Mutating a nanobody against a Rountreeviridae single-stranded DNA-binding protein

The surface this nanobody covers is a stretch of β-strands bordered by loops. One loop presents lysines and a leucine, the strands mix hydrophobic and small polar side chains, and another loop carries a glutamine. Every structure here is computed, and every gain, loss or tie is an estimate rather than a measurement.

Target: MALQFNTIGFINFNKDYNKVLKSGAITVSFTSSTKNKDGEYETQYFNGLIPAKLAQHVKPFLNKELVKISGIASQAQKGYINFTILEVQQYKKETKSDVTDNDLPF

Starting nanobody: QVQLQESGGGLVQAGGSLRLSCAASGSTFDENEMGWYRQAPGKQRELLASINVNDYTYYADSVKDRFTISRDNAKNTVYLQINSLKPEDTAVYYCNSRDVFGVSGPEDYWGQGTQVTVSS

Here is the predicted structure of the unmutated complex.
């Protein structure tokens, strides 16, 4: 059973680092950002794998705006993580600021 | 379904070299993370080297500087060059193919192994 992941970030293809495989599957770089205590975003970079059947769907999002990214994570040989991307969706950040502060029971 | 066949093992004198090959069939080879493992009698199978879909390589410390993994996607073959062999390198060497694009998680495929025996 694979671990699932979801994030909001940029999804990038750079031919110096990423490949198009014979099937049409591609490798990509994607980001995930969090807001620190000073209100500034801190960004993490990950390597992603996009199956061939999804590659054409993802193409218009590459090197462009912020997207919703989801898929499965699995341990690679020697303990790094493969992120297989199964869905990429347009992300529209809400224009109302009242959704940034949620009541939590703790 | 992937089938893997190792070859190139045999008997070699200490200090010698061998080139192991692993031919793959029935798969999209360049979508797989490929690896070489070995298992000596009475020991657990250990990872020696791997090469991912972006061609980044890993080597175990015990074989770093002596072993080199490479792949030829046109021939659907992964290689392990094993140099400066020692008697403690005696083991059955296995090829592994890991399909990392599966929607239900990765799938591992194994060859039947090739014996490497290093005499002193």
């Amino acid at each position: 059973m694979a671990l699932q992941f979801n994030t909001i970030g940029f999804i990038n293809f750079n031919k110096d680092y990423n490949k198009v495989l014979k099937s049409g599957a591609i490798t990509v770089s994607f980001t995930s950002s969090t807001k620190n205590k000073d209100g500034e975003y801190e960004t993490q970079y990950f390597n992603g794998l996009i199956p061939a059947k999804l590659a054409q769907h993802v193409k218009p999002f590459l090197n462009k705006e912020l997207v919703k990214i989801s898929g499965i994570a699995s341990q690679a040989q020697k303990g790094y993580i493969n992120f297989t991307i199964l869905e990429v969706q347009q992300y529209k950040k809400e224009t109302k600021s009242d959704v940034t502060d949620n009541d939590l029971p703790f | 379904q992937v089938q893997l066949q190792e070859s190139g093992g045999g008997l070699v004198q200490a200090g010698g070299s061998l080139r192991l090959s692993c031919a793959a069939s029935g798969s999209t080879f360049d979508e797989n993370e490929m690896g070489w493992y070995r298992q000596a009698p009475g020991k657990q199978r250990e990872l020696l080297a791997s090469i991912n879909v972006n061609d980044y390589t890993y080597y175990a410390d015990s074989v770093k500087d002596r072993f080199t993994i490479s792949r030829d996607n046109a021939k659907n073959t992964v290689y392990l060059q094993i140099n400066s062999l020692k008697p403690e390198d005696t083991a059955v060497y296995y090829c592994n193919s890991r399909d990392v694009f599966g929607v239900s998680g990765p799938e591992d495929y194994w060859g039947q192994g090739t014996q490497v025996t290093v005499s002193s």

Numbering runs sequentially along each chain, not by an antibody scheme. All mutations are in the binder, and each mutant is built on, and compared with, the best design so far.

1. R98Y replaces a CDR3 arginine that hydrogen-bonds to the backbone of the target's Q75. When you put it into the binder, predicted affinity falls. The tyrosine bonds to target S74 and leans on A76, but the backbone bond is gone, as is the one from binder V100 to target T84. A rigid ring is probably a poor substitute for arginine's long, flexible donor.

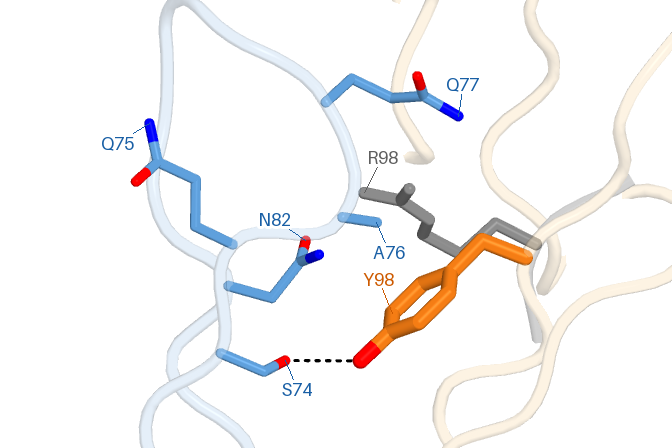
R98Y near target S74, Q75 and A76, with the old side chain gray, the new one orange and target residues blue. The close-ups each come from a single predicted structure, whose polar contacts are dashed; the text goes by what most predictions agree on, which may be fewer bonds.

2. N54D changes a CDR2 asparagine that rests against the target's T27 and hydrogen-bonds to it. Predicted affinity afterwards is sharply reduced. The binder can no longer be placed reliably, so there are no new contacts to read. Aspartate is nearly the same shape, which points to the added charge or the lost amide donor.

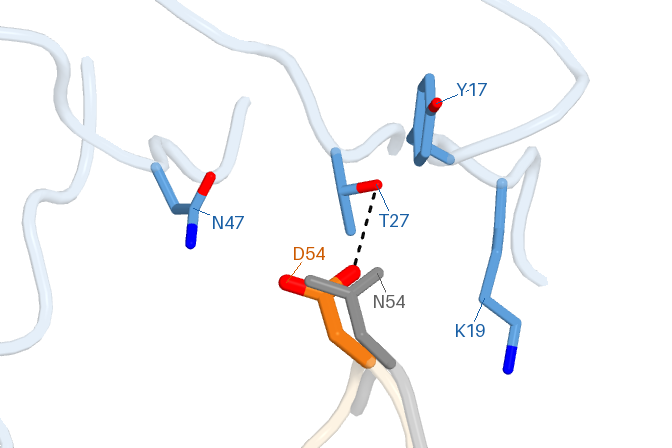
N54D with target K19, T27 and N47.

3. E33D shortens a CDR1 glutamate that lies against the target's A76 and Q77 and hydrogen-bonds to Y80 and the Q77 backbone. The modelled hold on the target loosens greatly. Aspartate gives up those contacts for a bond to target N82, apparently being too short to reach along the loop.

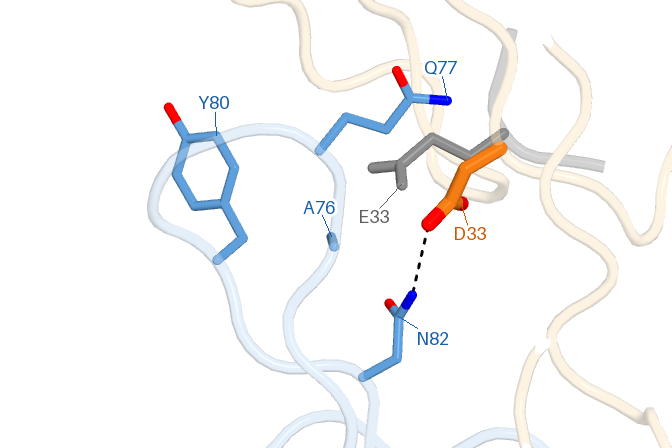
E33D with target A76, Q77, Y80 and N82.

4. N54L and D55G together remove the asparagine at the target's T27 and the aspartate that forms a salt bridge with its K19. According to the prediction, the binder becomes far worse at holding the target. No dependable arrangement emerges. Either lost polar contact could be responsible, as could the extra flexibility of glycine.

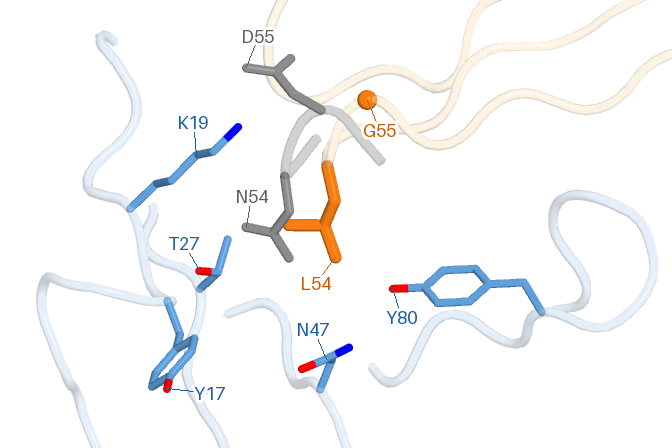
N54L and D55G with target K19, T27 and N47.

5. E33I puts a branched hydrocarbon in place of the glutamate beside the target's A76, Q77 and Y80. Predicted affinity rises, and this becomes the best design so far. Isoleucine keeps the contact with A76 and Q77 while the binder shifts. Binder S50 and N52 now hydrogen-bond to target Q77, and binder N54 loses its bond to T27. Position 33 seems to benefit from covering the loop without burying a charge, leaving the polar work to CDR2.

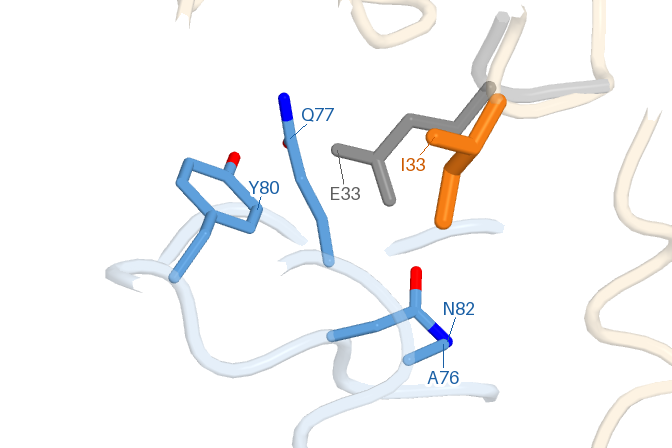
E33I with target A76, Q77, Y80 and N82.

6. I33N and D55N replace the isoleucine on the target's A76 and Q77 and neutralize the partner of its K19. Computed affinity is much reduced, and the binding position becomes uncertain. A short polar residue at 33 recalls E33D, but the salt bridge is also sacrificed, so the blame cannot be assigned.

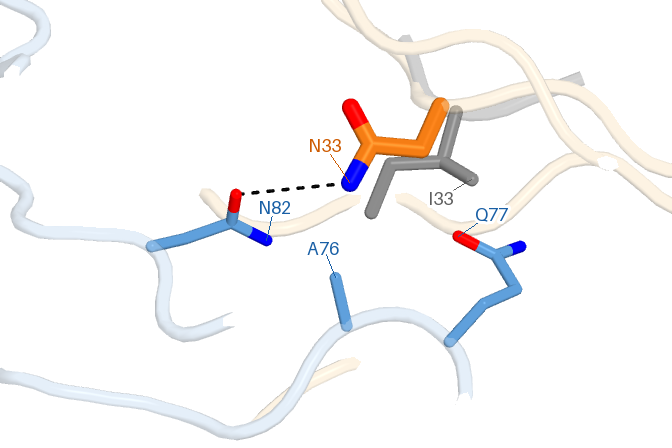
I33N with target A76, Q77 and N82.

7. S50T and P106L enlarge a CDR2 serine bonded to the target's Q77 and a CDR3 proline touching its A76. The predicted hold is about the same, so neither is kept. Threonine still bonds to Q77 and leucine still meets A76, which suggests both can do the old jobs.

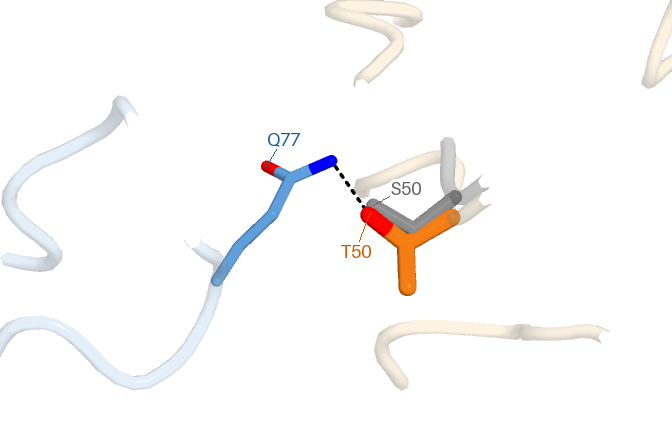
S50T with target Q77.

8. P106G removes the proline ring from against the target's A76. The prediction makes the binder no better or worse at holding the target, and proline stays. Glycine has no lasting contact, while binder N54 and V100 pick up target N47 and L49, respectively. Either the proline contributes little or these gains offset its loss.

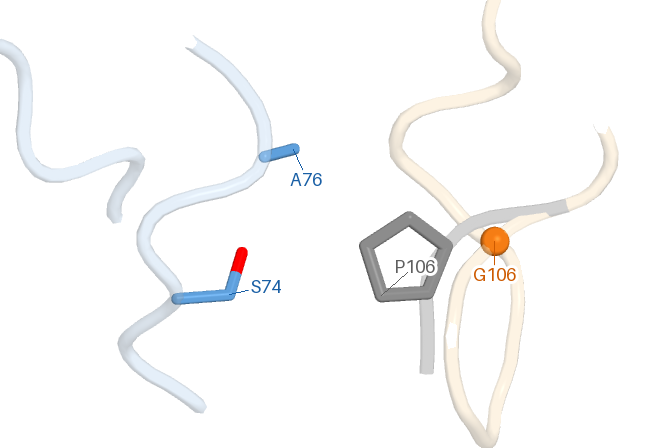
P106G with target S74 and A76.

9. R98M replaces the arginine, which in the shifted complex touches the target's A76 and bonds to its backbone. With this mutation, predicted affinity drops. Methionine preserves the touch but cannot make the bond. As with tyrosine, the likely cost is losing a donor to the loop's backbone.

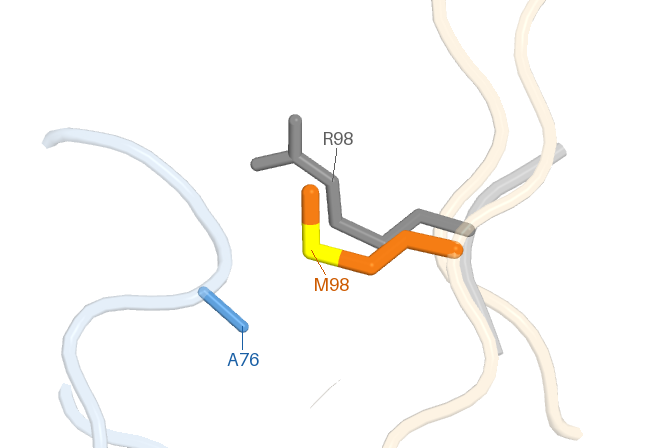
R98M with target A76.

10. S50D puts a charge on the serine that hydrogen-bonds to the target's Q77. Computed affinity is essentially unchanged, and serine stays. Aspartate also bonds to Q77, as threonine did, so a small side chain able to partner the glutamine seems sufficient.

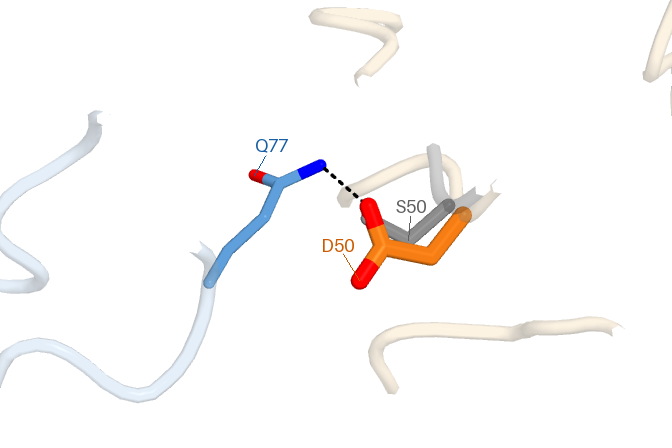
S50D with target Q77.

11. D30E lengthens a CDR1 aspartate that sits against the target's L21 and K22 and bonds to the K22 backbone, while N52T replaces an asparagine touching Y80 and bonded to Q77. The modelled hold loosens drastically, leaving no trustworthy complex. Both look conservative, but each moves a hydrogen-bonding group, and either might spoil the fit.

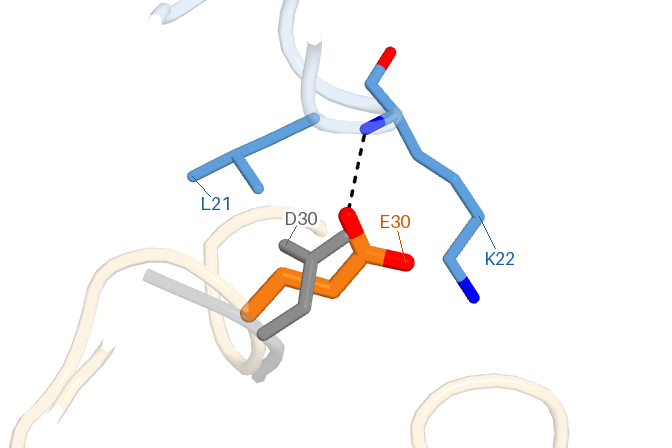
D30E with target L21 and K22.

12. Y56M and F101M exchange two aromatics for methionine. The CDR2 tyrosine lies along the target's Q77, G79 and Y80, and the CDR3 phenylalanine covers its A25, L49, P51 and T84. According to the prediction, the binder now holds the target better, and both mutations are carried forward. M56 keeps a backbone bond to Q77 and contact with Y80, while M101 rests on L49 and P51. Binder T57 and V100 gain backbone hydrogen bonds to target Y80 and T84, respectively. Flexible side chains may let the main chain settle, though neither mutation can be credited alone.

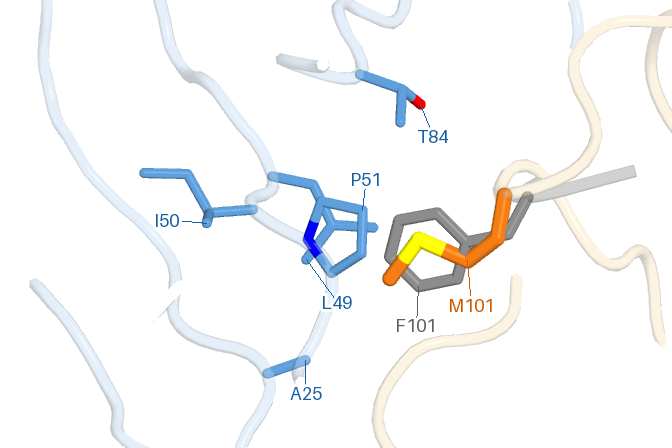
F101M with target A25, L49, I50, P51 and T84.

13. I33E and M101F restore the starting residues, removing isoleucine from the target's A76 and Q77 and methionine from its L49 and P51. Predicted affinity falls steeply. The phenylalanine touches more of the target and the glutamate bonds to N82 and the Q77 backbone, but binder S50 and N52 lose their bonds to Q77. This resembles mutant 5 in reverse, so the glutamate is a plausible culprit, although the ring may contribute.

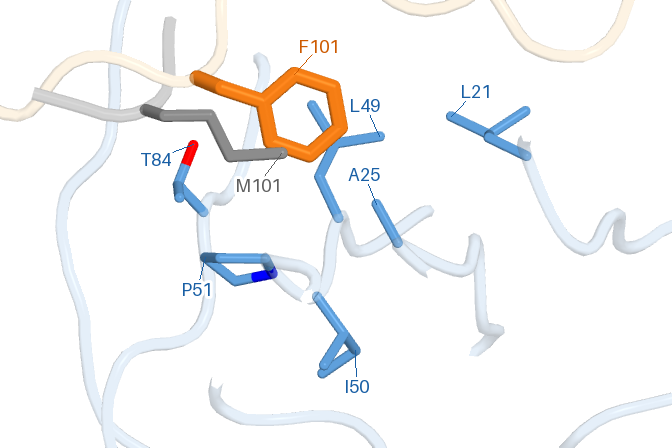
M101F with target L21, A25, L49, I50 and P51.

14. S104W and P106T change a CDR3 serine that grazes the target's M1 and A2 and the proline on its S74 and A76. Computed affinity is greatly reduced. Tryptophan finds no stable partner, threonine keeps only A76, and binder V100 loses target N82. Since 106 tolerated other changes earlier, the bulky tryptophan is the likelier cause, but it is not tested alone.

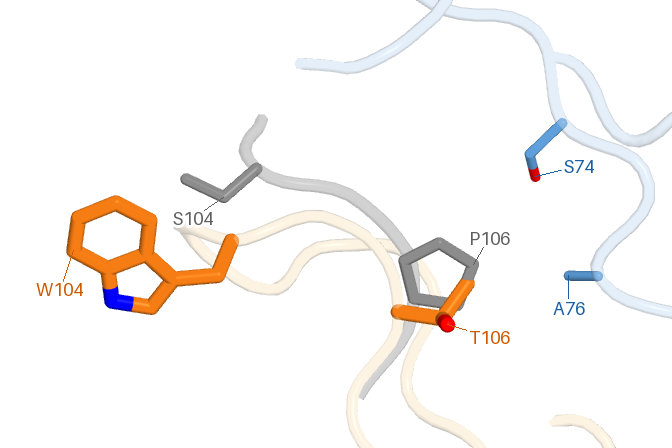
P106T and S104W with target S74 and A76.

15. D30S and V100L alter the aspartate at the target's L21 and K22 and a CDR3 valine that touches N82 and bonds through its backbone to T84. The predicted hold becomes far looser, with no clear placement of the binder. Serine may anchor the lysine-bearing loop poorly, or leucine may crowd the strands.

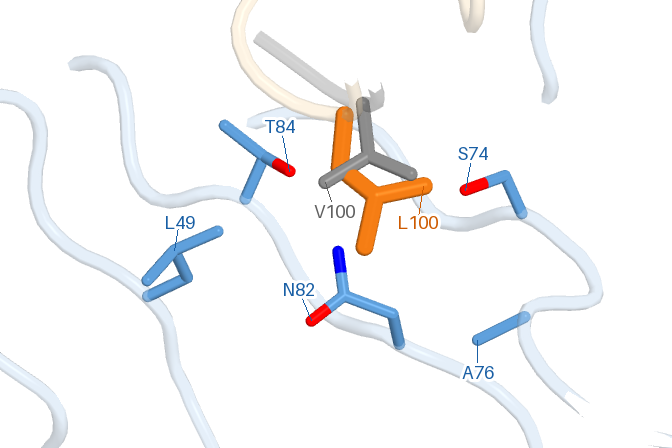
V100L with target L49, N82 and T84.

16. I51V trims a CDR2 isoleucine that only brushes the target's Q77. By the prediction, the binder holds the target about as well as before, and isoleucine stays. Valine is equally peripheral, so the missing carbon probably matters little to the interface.

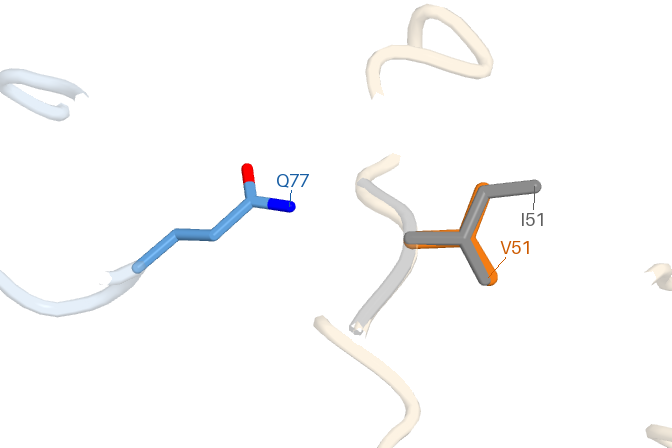
I51V with target Q77.

17. N52K and G105L replace the asparagine bonded to the target's Q77 and a CDR3 glycine just within reach of its A2. With both in the binder, predicted affinity falls sharply, and the complex cannot be modelled with confidence. Lysine may overshoot the glutamine, or leucine may deny the loop a conformation that glycine allows.

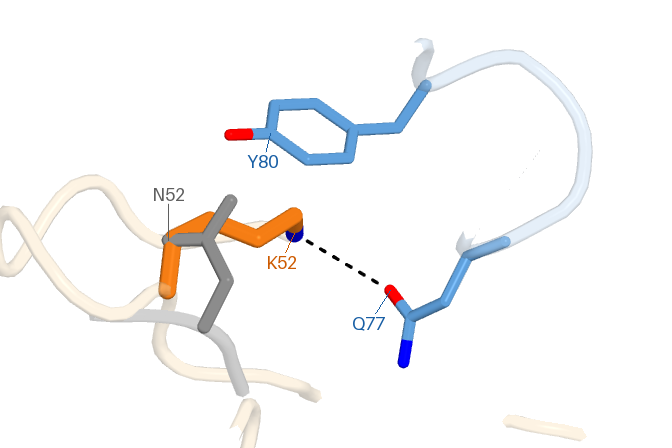
N52K with target Q77 and Y80.

The best design overall is mutant 12, carrying E33I, Y56M and F101M. It is predicted to bind far better than the start, with a confidently modelled interface.

Final nanobody: QVQLQESGGGLVQAGGSLRLSCAASGSTFDENIMGWYRQAPGKQRELLASINVNDMTYYADSVKDRFTISRDNAKNTVYLQINSLKPEDTAVYYCNSRDVMGVSGPEDYWGQGTQVTVSS

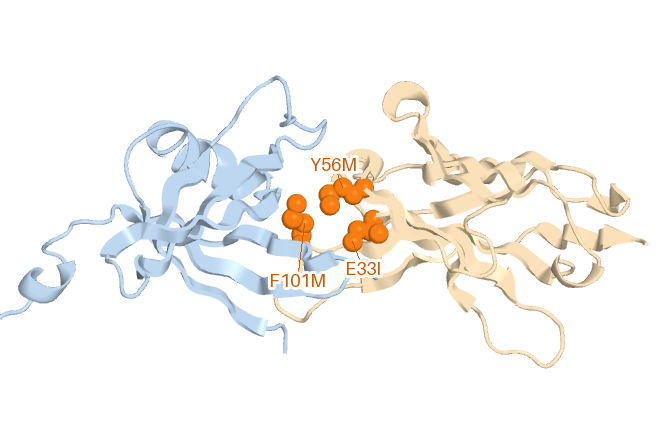
The final complex, with the target pale blue, the binder pale orange and side chains that differ from the start as orange spheres.

The predictions favor a binder that grips the target's loop around Q77 with hydrophobic and polar groups together. That means isoleucine at binder position 33 against A76 and Q77, a small hydrogen-bonding residue at 50, asparagine at 52, and arginine at 98 to reach the loop's backbone. Methionines at 56 and 101, favored as a pair, meet target Y80 and the L49 and P51 patch, while binder V100 lies against the strands. At the lysine-bearing loop, the favored designs keep binder D30 at target K22 and binder D55 at target K19, although these, like N52 and V100, are only ever changed alongside another residue.

Binder positions 50, 51 and 106 show some latitude. The predictions argue against short polar or acidic residues at 33, aspartate at 54, and tyrosine or methionine at 98. Less certainly, they also disfavor added bulk at 104 and 105.